# Nanobody substitutions against Mycoplasmopsis thioredoxin

The target was thioredoxin from Mycoplasmopsis: MLREVNTQEALDSIKEGKKLLVFHALWCGPCRMYKSTLEELAEKKGVEILRVNIEENREFANQAGVRSIPYTQLYEDGKMVGDLLGFRTFDDLSHELSDFINK

Starting nanobody, numbered sequentially rather than by an antibody scheme: QLQLVESGGGLVQAGGSLRLSCTASGSYNVIGWFRQGPGKEREFVAYIDLDDGGIYYADSVKGRFTISRDNAKNTLYLQMNSLKSEDTAVYYCAALIIRGNAASSVWGKGTRVTVSS

All structures and outcomes were computed rather than measured, so every statement about binding is a prediction from a modelled interface.

## The pocket around target W27 and the adjoining loop

The first design combined Y47L/N101W. Binder Y47 had rested against target W27, while binder N101 lay against target G86 and F87 and hydrogen-bonded to the F87 backbone. Predicted binding was much weaker than for the starting design, which remained the parent. No reliable binding pose emerged. Losing an aromatic neighbour of W27 or crowding the backbone pairing at F87 could each have been responsible.

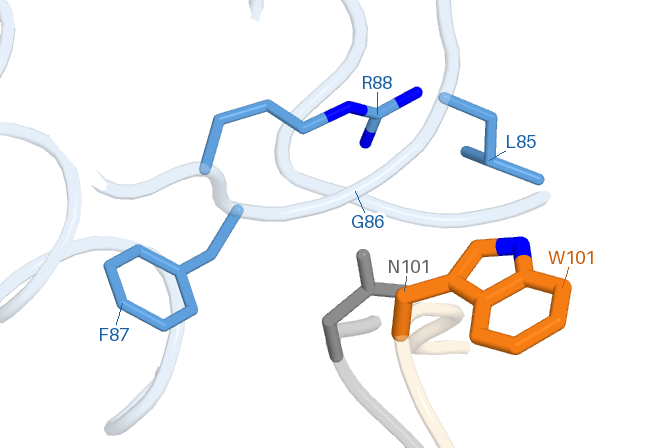
N101W laid onto the parent's pose near target L85, G86, F87 and R88, with the old side chain gray, the new one orange and target residues blue. Here and below, any dashes link polar atoms that lie close in one sampled model; some don't hold up in repeat predictions, and the text doesn't count them.

A94Y/A95F placed aromatic rings at neighbouring binder positions. A94 had packed against target W27, which A95 only grazed. The modelled interface deteriorated sharply, and the nanobody could not be placed with confidence. The rings probably needed more room than was available, either beside W27 or within the nanobody's own fold.

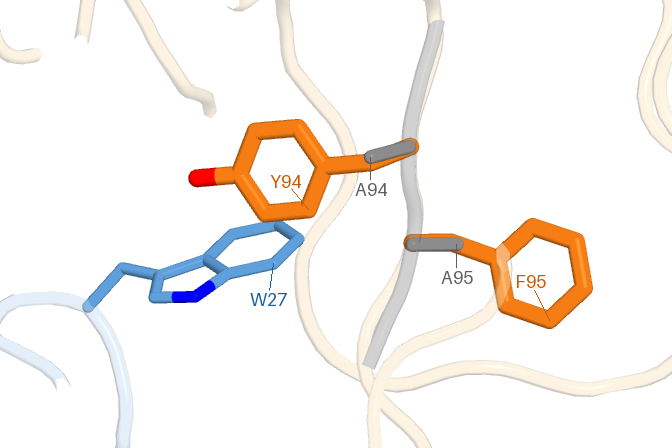
A94Y/A95F laid onto the parent's pose beside target W27.

In L96V/A103S, the original leucine had contacted target W27 and C28, and the alanine had shared a backbone hydrogen bond with target I69. The design ranked far lower and gave no dependable pose. Valine has less reach than leucine, and serine adds a polar group beside the paired backbones, but their effects could not be separated.

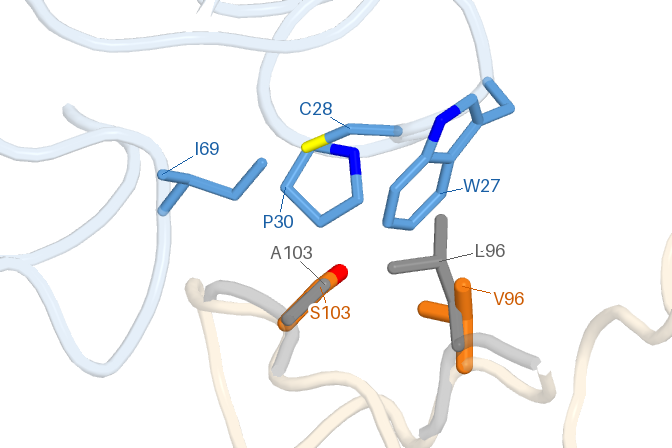
L96V/A103S with target W27, C28, P30 and I69.

L96I changed only the shape of the binder side chain lying against target W27 and C28. It was expected to reduce affinity. I96 kept W27 but lost C28. Binder S105 gained contact with W27, while binder V30 and Y47 lost theirs and binder F34 lost target E55. Branching closer to the backbone apparently altered how the whole pocket sat around the tryptophan.

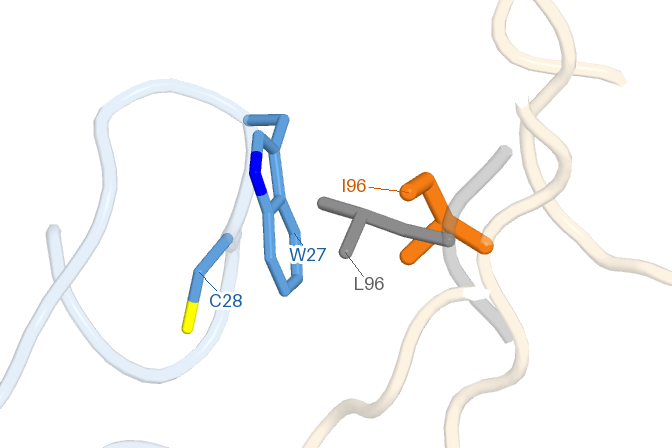
L96I beside target W27 and C28.

A94L enlarged the binder methyl group that met target W27. The predicted effect was strongly negative, with no convincing arrangement of the complex. Because leucine is also hydrophobic, size was the likely problem: alanine may have left just enough space for the target's indole ring.

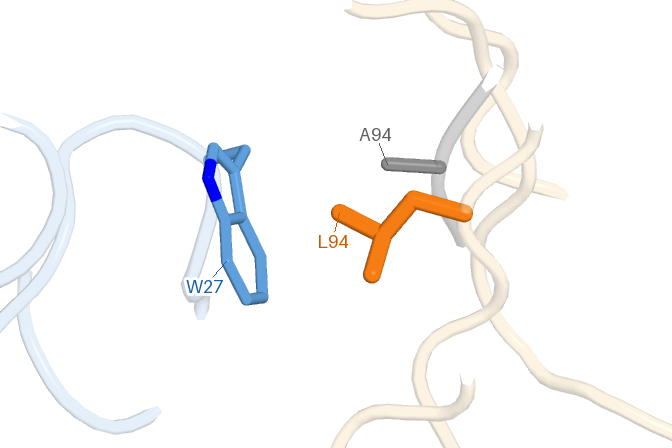
A94L next to target W27.

## The binder loop along target L85 and P30

N29D/A102S altered binder N29, which had no persistent target contact, and A102, which leaned on target L85. The design ranked higher and became the parent. S102 still met L85, and D29 still had no steady partner, so the contacts did not explain the gain.

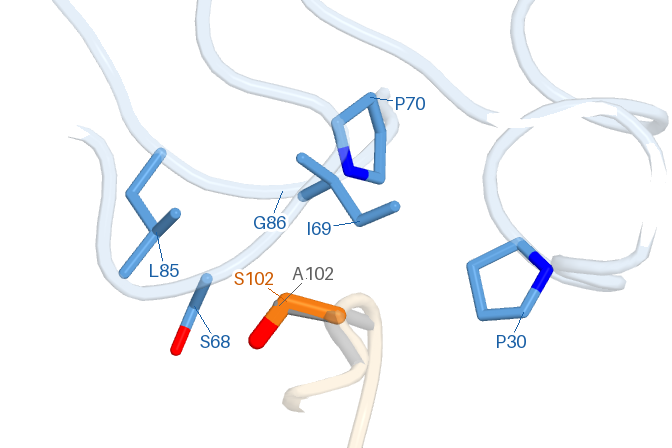
A102S among target P30, S68, I69, P70, L85 and G86.

S102A then removed the hydroxyl from the binder residue touching target L85. Predicted binding was stronger, and this design, differing from the start only by N29D, became the parent. A102 kept the L85 contact, where a plain methyl group plausibly suited the nonpolar leucine better. The preceding gain therefore appeared to come from D29, perhaps through charge or loop conformation.

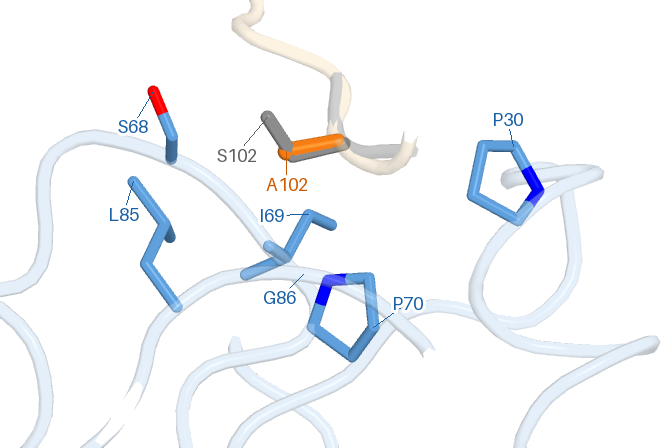
S102A among target P30, S68, I69, P70, L85 and G86.

I98T/S105P replaced a binder isoleucine that sat against target P30 and a serine that brushed target W27. The modelled interface deteriorated. T98 scarcely reached P30, and P105 made only glancing contact with target I54 and R67. Lost hydrophobic cover over P30 was a plausible cause, although I98T was never examined alone.

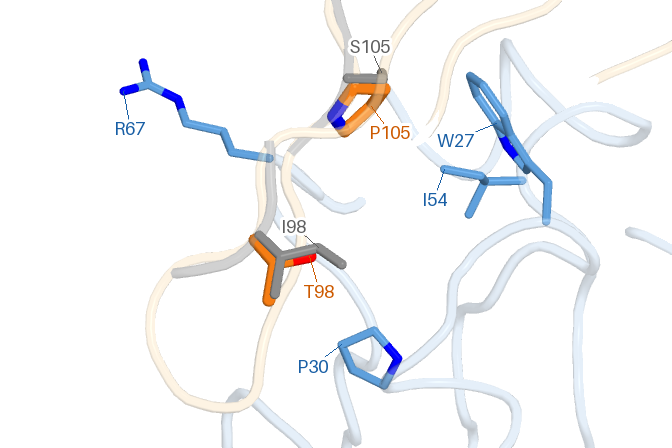
I98T/S105P with target W27, P30, I54 and R67.

## The walls of the W27 pocket

Y47F/A102S took a hydroxyl from the binder ring beside target W27 and added one to the residue against target L85. Predicted binding was much weaker. Both contacts persisted, and binder F44 newly met target L26. Serine at 102 had already ranked below alanine, but the larger drop here suggested that the Y47 hydroxyl also mattered, in a way the contacts did not reveal.

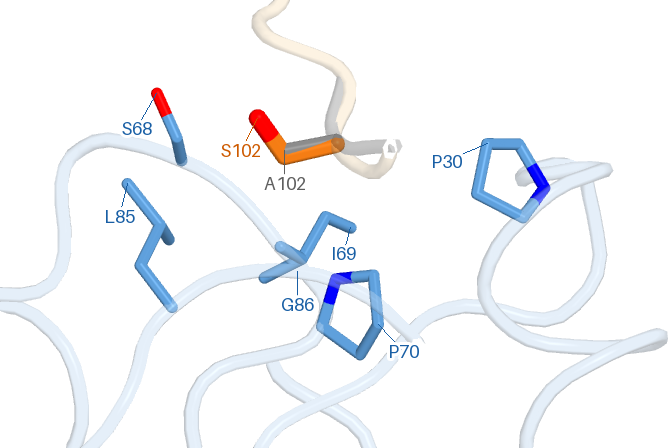
A102S surrounded by target P30, S68, I69, P70, L85 and G86.

A94L was next made in the D29 parent, where the binder alanine still adjoined target W27. The design ranked far lower and again lacked a trustworthy pose. The change at position 29 had evidently done nothing to relieve the presumed crowding.

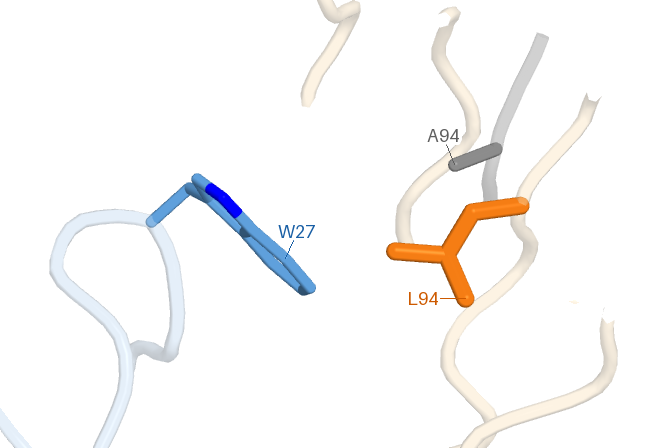
A94L alongside target W27.

Y47M exchanged the binder's aromatic ring against target W27 for a flexible, sulfur-containing chain. It was expected to reduce affinity greatly, and no well-defined complex was obtained. This single substitution suggested that hydrophobic character was not enough at 47, and that tyrosine's flat ring, its hydroxyl or both were needed.

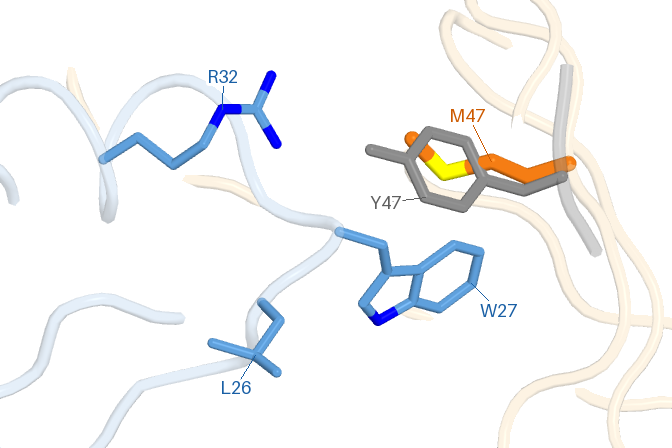
Y47M near target L26, W27 and R32.

D29N/L96A restored asparagine at a binder position with no steady target partner and shortened the leucine touching target W27 and C28. The predicted effect was strongly negative. A96 retained only W27, and binder V30 and A94 lost contact with that residue. Binder S105 moved against W27, and Y47 gained hydrogen bonds to target R32 and the target L26 backbone. These additions apparently could not offset a poorly filled pocket, though losing D29 may have contributed too.

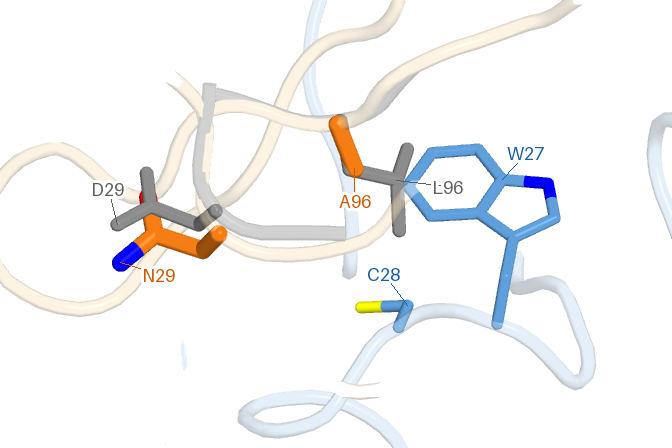
D29N/L96A with target W27 and C28.

A94M put a long, unbranched side chain in place of the binder alanine facing target W27. Predicted binding was far weaker, and the nanobody's placement was uncertain. Methionine can adapt its shape more readily than leucine, so the similar result pointed to volume as the limit at 94.

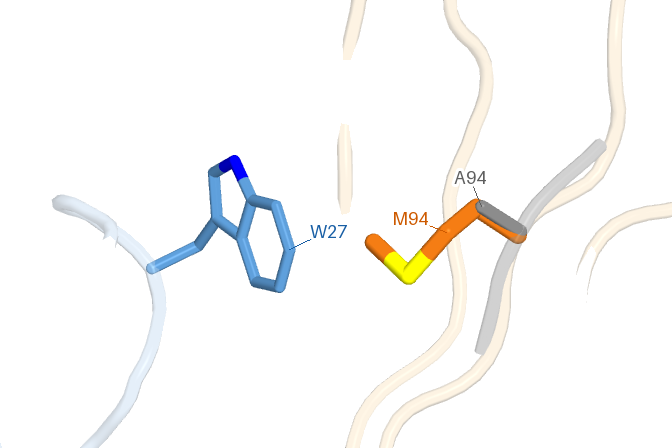
A94M beside target W27.

## Target R67 to I69 and the neighbouring pocket

A95P/S104T involved two binder residues with only faint contacts in the parent, A95 with target W27 and S104 with target R67 and S68. The modelled interface deteriorated severely, leaving no credible pose. Proline lacks a backbone amide hydrogen and may have disrupted the strand carrying A94 and L96, but this pair did not isolate its effect.

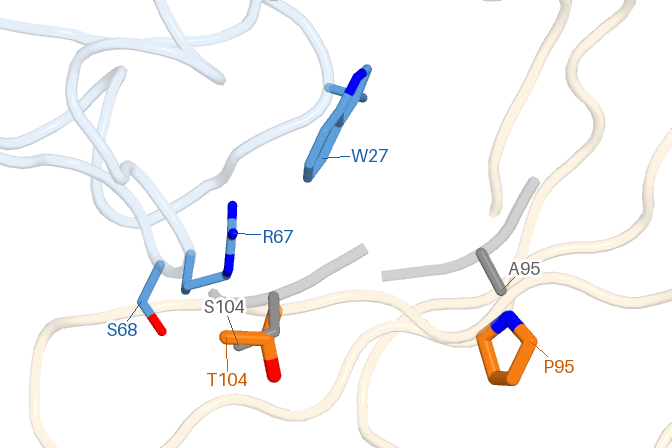
A95P/S104T with target W27, R67 and S68.

Y47R/L96R introduced arginines where binder Y47 had met target W27 and L96 had met both W27 and C28. The design ranked far lower, and its binding geometry was unresolved. Arginine can stack on tryptophan, but burying two long, charged side chains in a largely nonpolar pocket was probably too costly.

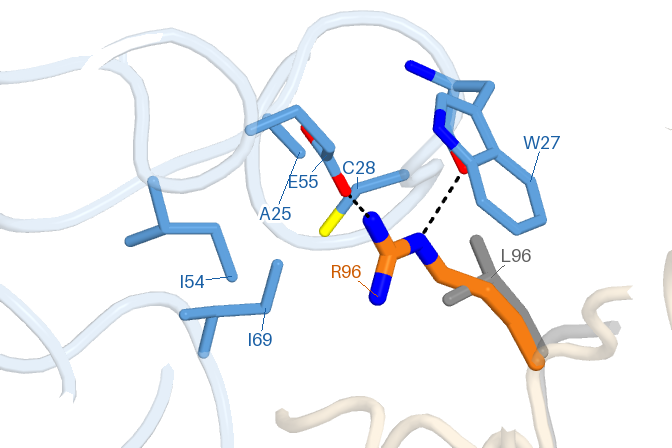
L96R among target A25, W27, C28, I54, E55 and I69.

S104T/S105P changed adjacent binder serines, the first skimming target R67 and S68 and the second skimming target W27. The pair was expected to enhance affinity and was carried forward with D29 as the new parent. T104 formed a hydrogen bond to S68, while P105 lightly touched target I54 and R67. Threonine and proline both restrict backbone motion and may have held the loop in position for that bond. Each had appeared in a lower-ranked pair, which cast more suspicion on their earlier partners, A95P and I98T, but neither could be credited alone here.

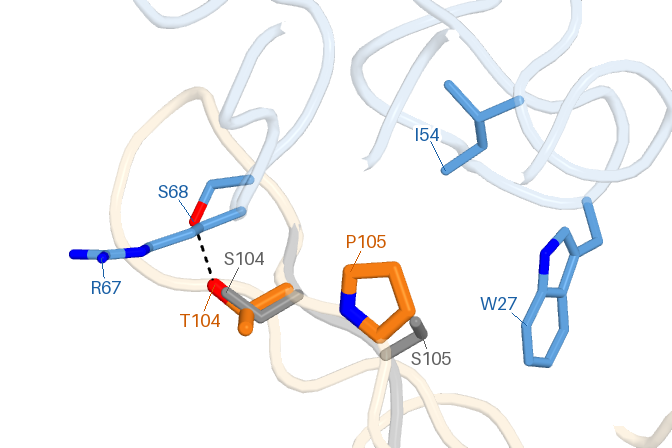
S104T/S105P with target W27, I54, R67 and S68.

L96F substituted an aromatic ring for the binder leucine against target W27 and C28. Predicted binding was much weaker than for the new parent. F96 kept those contacts and also reached target A25 and I69. Touching more of the target did not mean fitting it better, and the rigid ring may have overfilled a space matched to leucine.

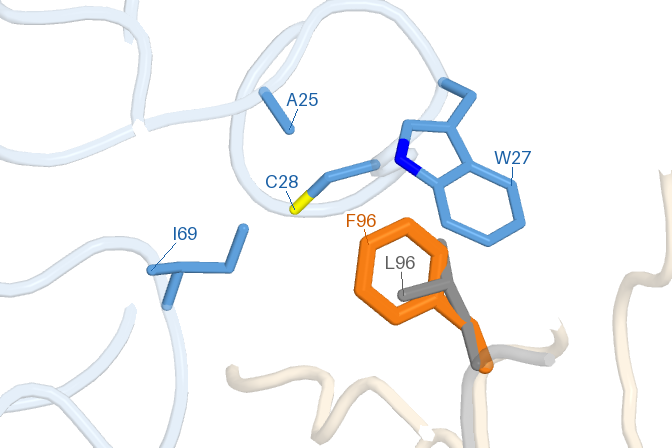
L96F among target A25, W27, C28 and I69.

Y47F/T104Y modified the binder tyrosine beside target W27 and the threonine hydrogen-bonded to target S68. The predicted effect was negative. F47 stayed against W27, and Y104 lay on S68 without the hydrogen bond. Tyrosine probably held its hydroxyl too far out to replace threonine's, although the missing hydroxyl at 47 could also have counted.

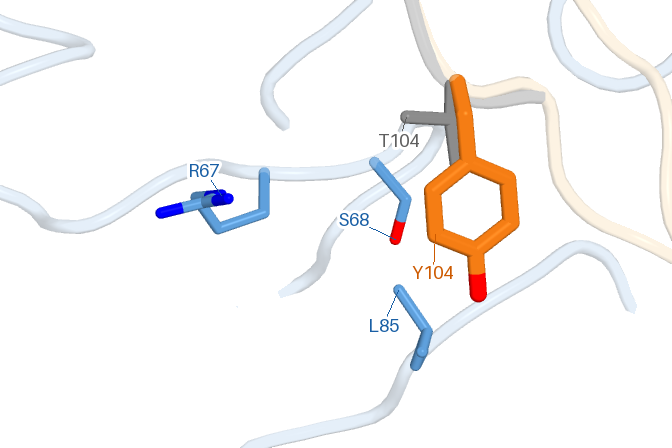
T104Y near target R67, S68 and L85.

A94L/A103Y enlarged two binder alanines, one against target W27 and the other paired through its backbone with target I69. The design ranked far lower, with no reliable pose, and the parent was retained. A94L alone had been enough for such a result in earlier parents, so little could be learned about tyrosine at 103.

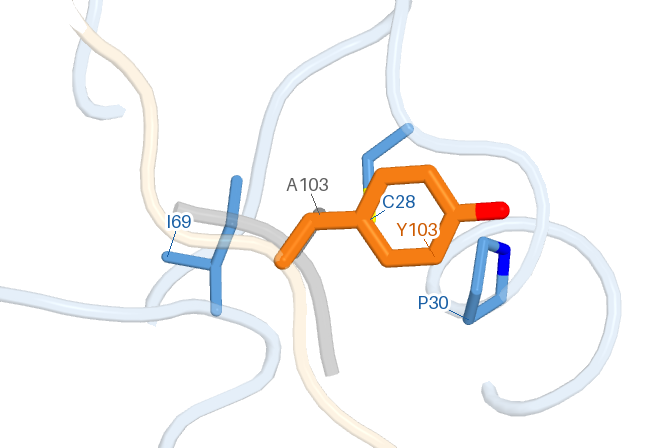
A103Y near target C28, P30 and I69.

## The whole interface

The best design overall carried N29D/S104T/S105P: QLQLVESGGGLVQAGGSLRLSCTASGSYDVIGWFRQGPGKEREFVAYIDLDDGGIYYADSVKGRFTISRDNAKNTLYLQMNSLKSEDTAVYYCAALIIRGNAATPVWGKGTRVTVSS

It ranked far higher than the start, and its interface was predicted with confidence. It preserved the original packing around target W27 and added the hydrogen bond to target S68. A starting salt bridge between binder D49 and target R32 was no longer present, while binder R42 remained close to the like-charged target R58. Neither binder position had been varied.

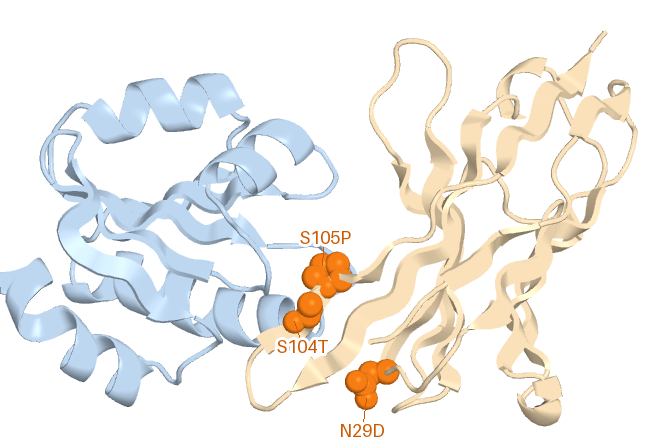
The final complex, with the target pale blue, the binder pale orange and the side chains that differ from the start as orange spheres.

Above all, the predictions favored a closely fitted pocket for target W27, formed by binder V30, F34, Y47, A94 and L96. Position 94 was best left as a small alanine, since leucine and methionine each carried a large predicted cost. Position 96 favored leucine's particular size and shape over isoleucine or phenylalanine, and designs containing valine, alanine or arginine there also ranked lower. Every design that replaced Y47 ranked lower, although only methionine was tried alone.

Along the binder loop, the favored designs kept backbone hydrogen bonds from N101 to target F87 and from A103 to target I69. They had hydrophobic I98 on target P30, a small nonpolar A102 on target L85, and the short hydroxyl-bearing T104 at target S68, accompanied by P105. Binder F34 and W107 lay against target E55 but were never substituted. Aspartate was favored at binder position 29 despite having no steady target contact.

The predictions argued against extra bulk or positive charge in the W27 pocket and, less directly, against proline or a large ring at binder position 95. They favored leaving that pocket intact and making modest changes in the loops around it.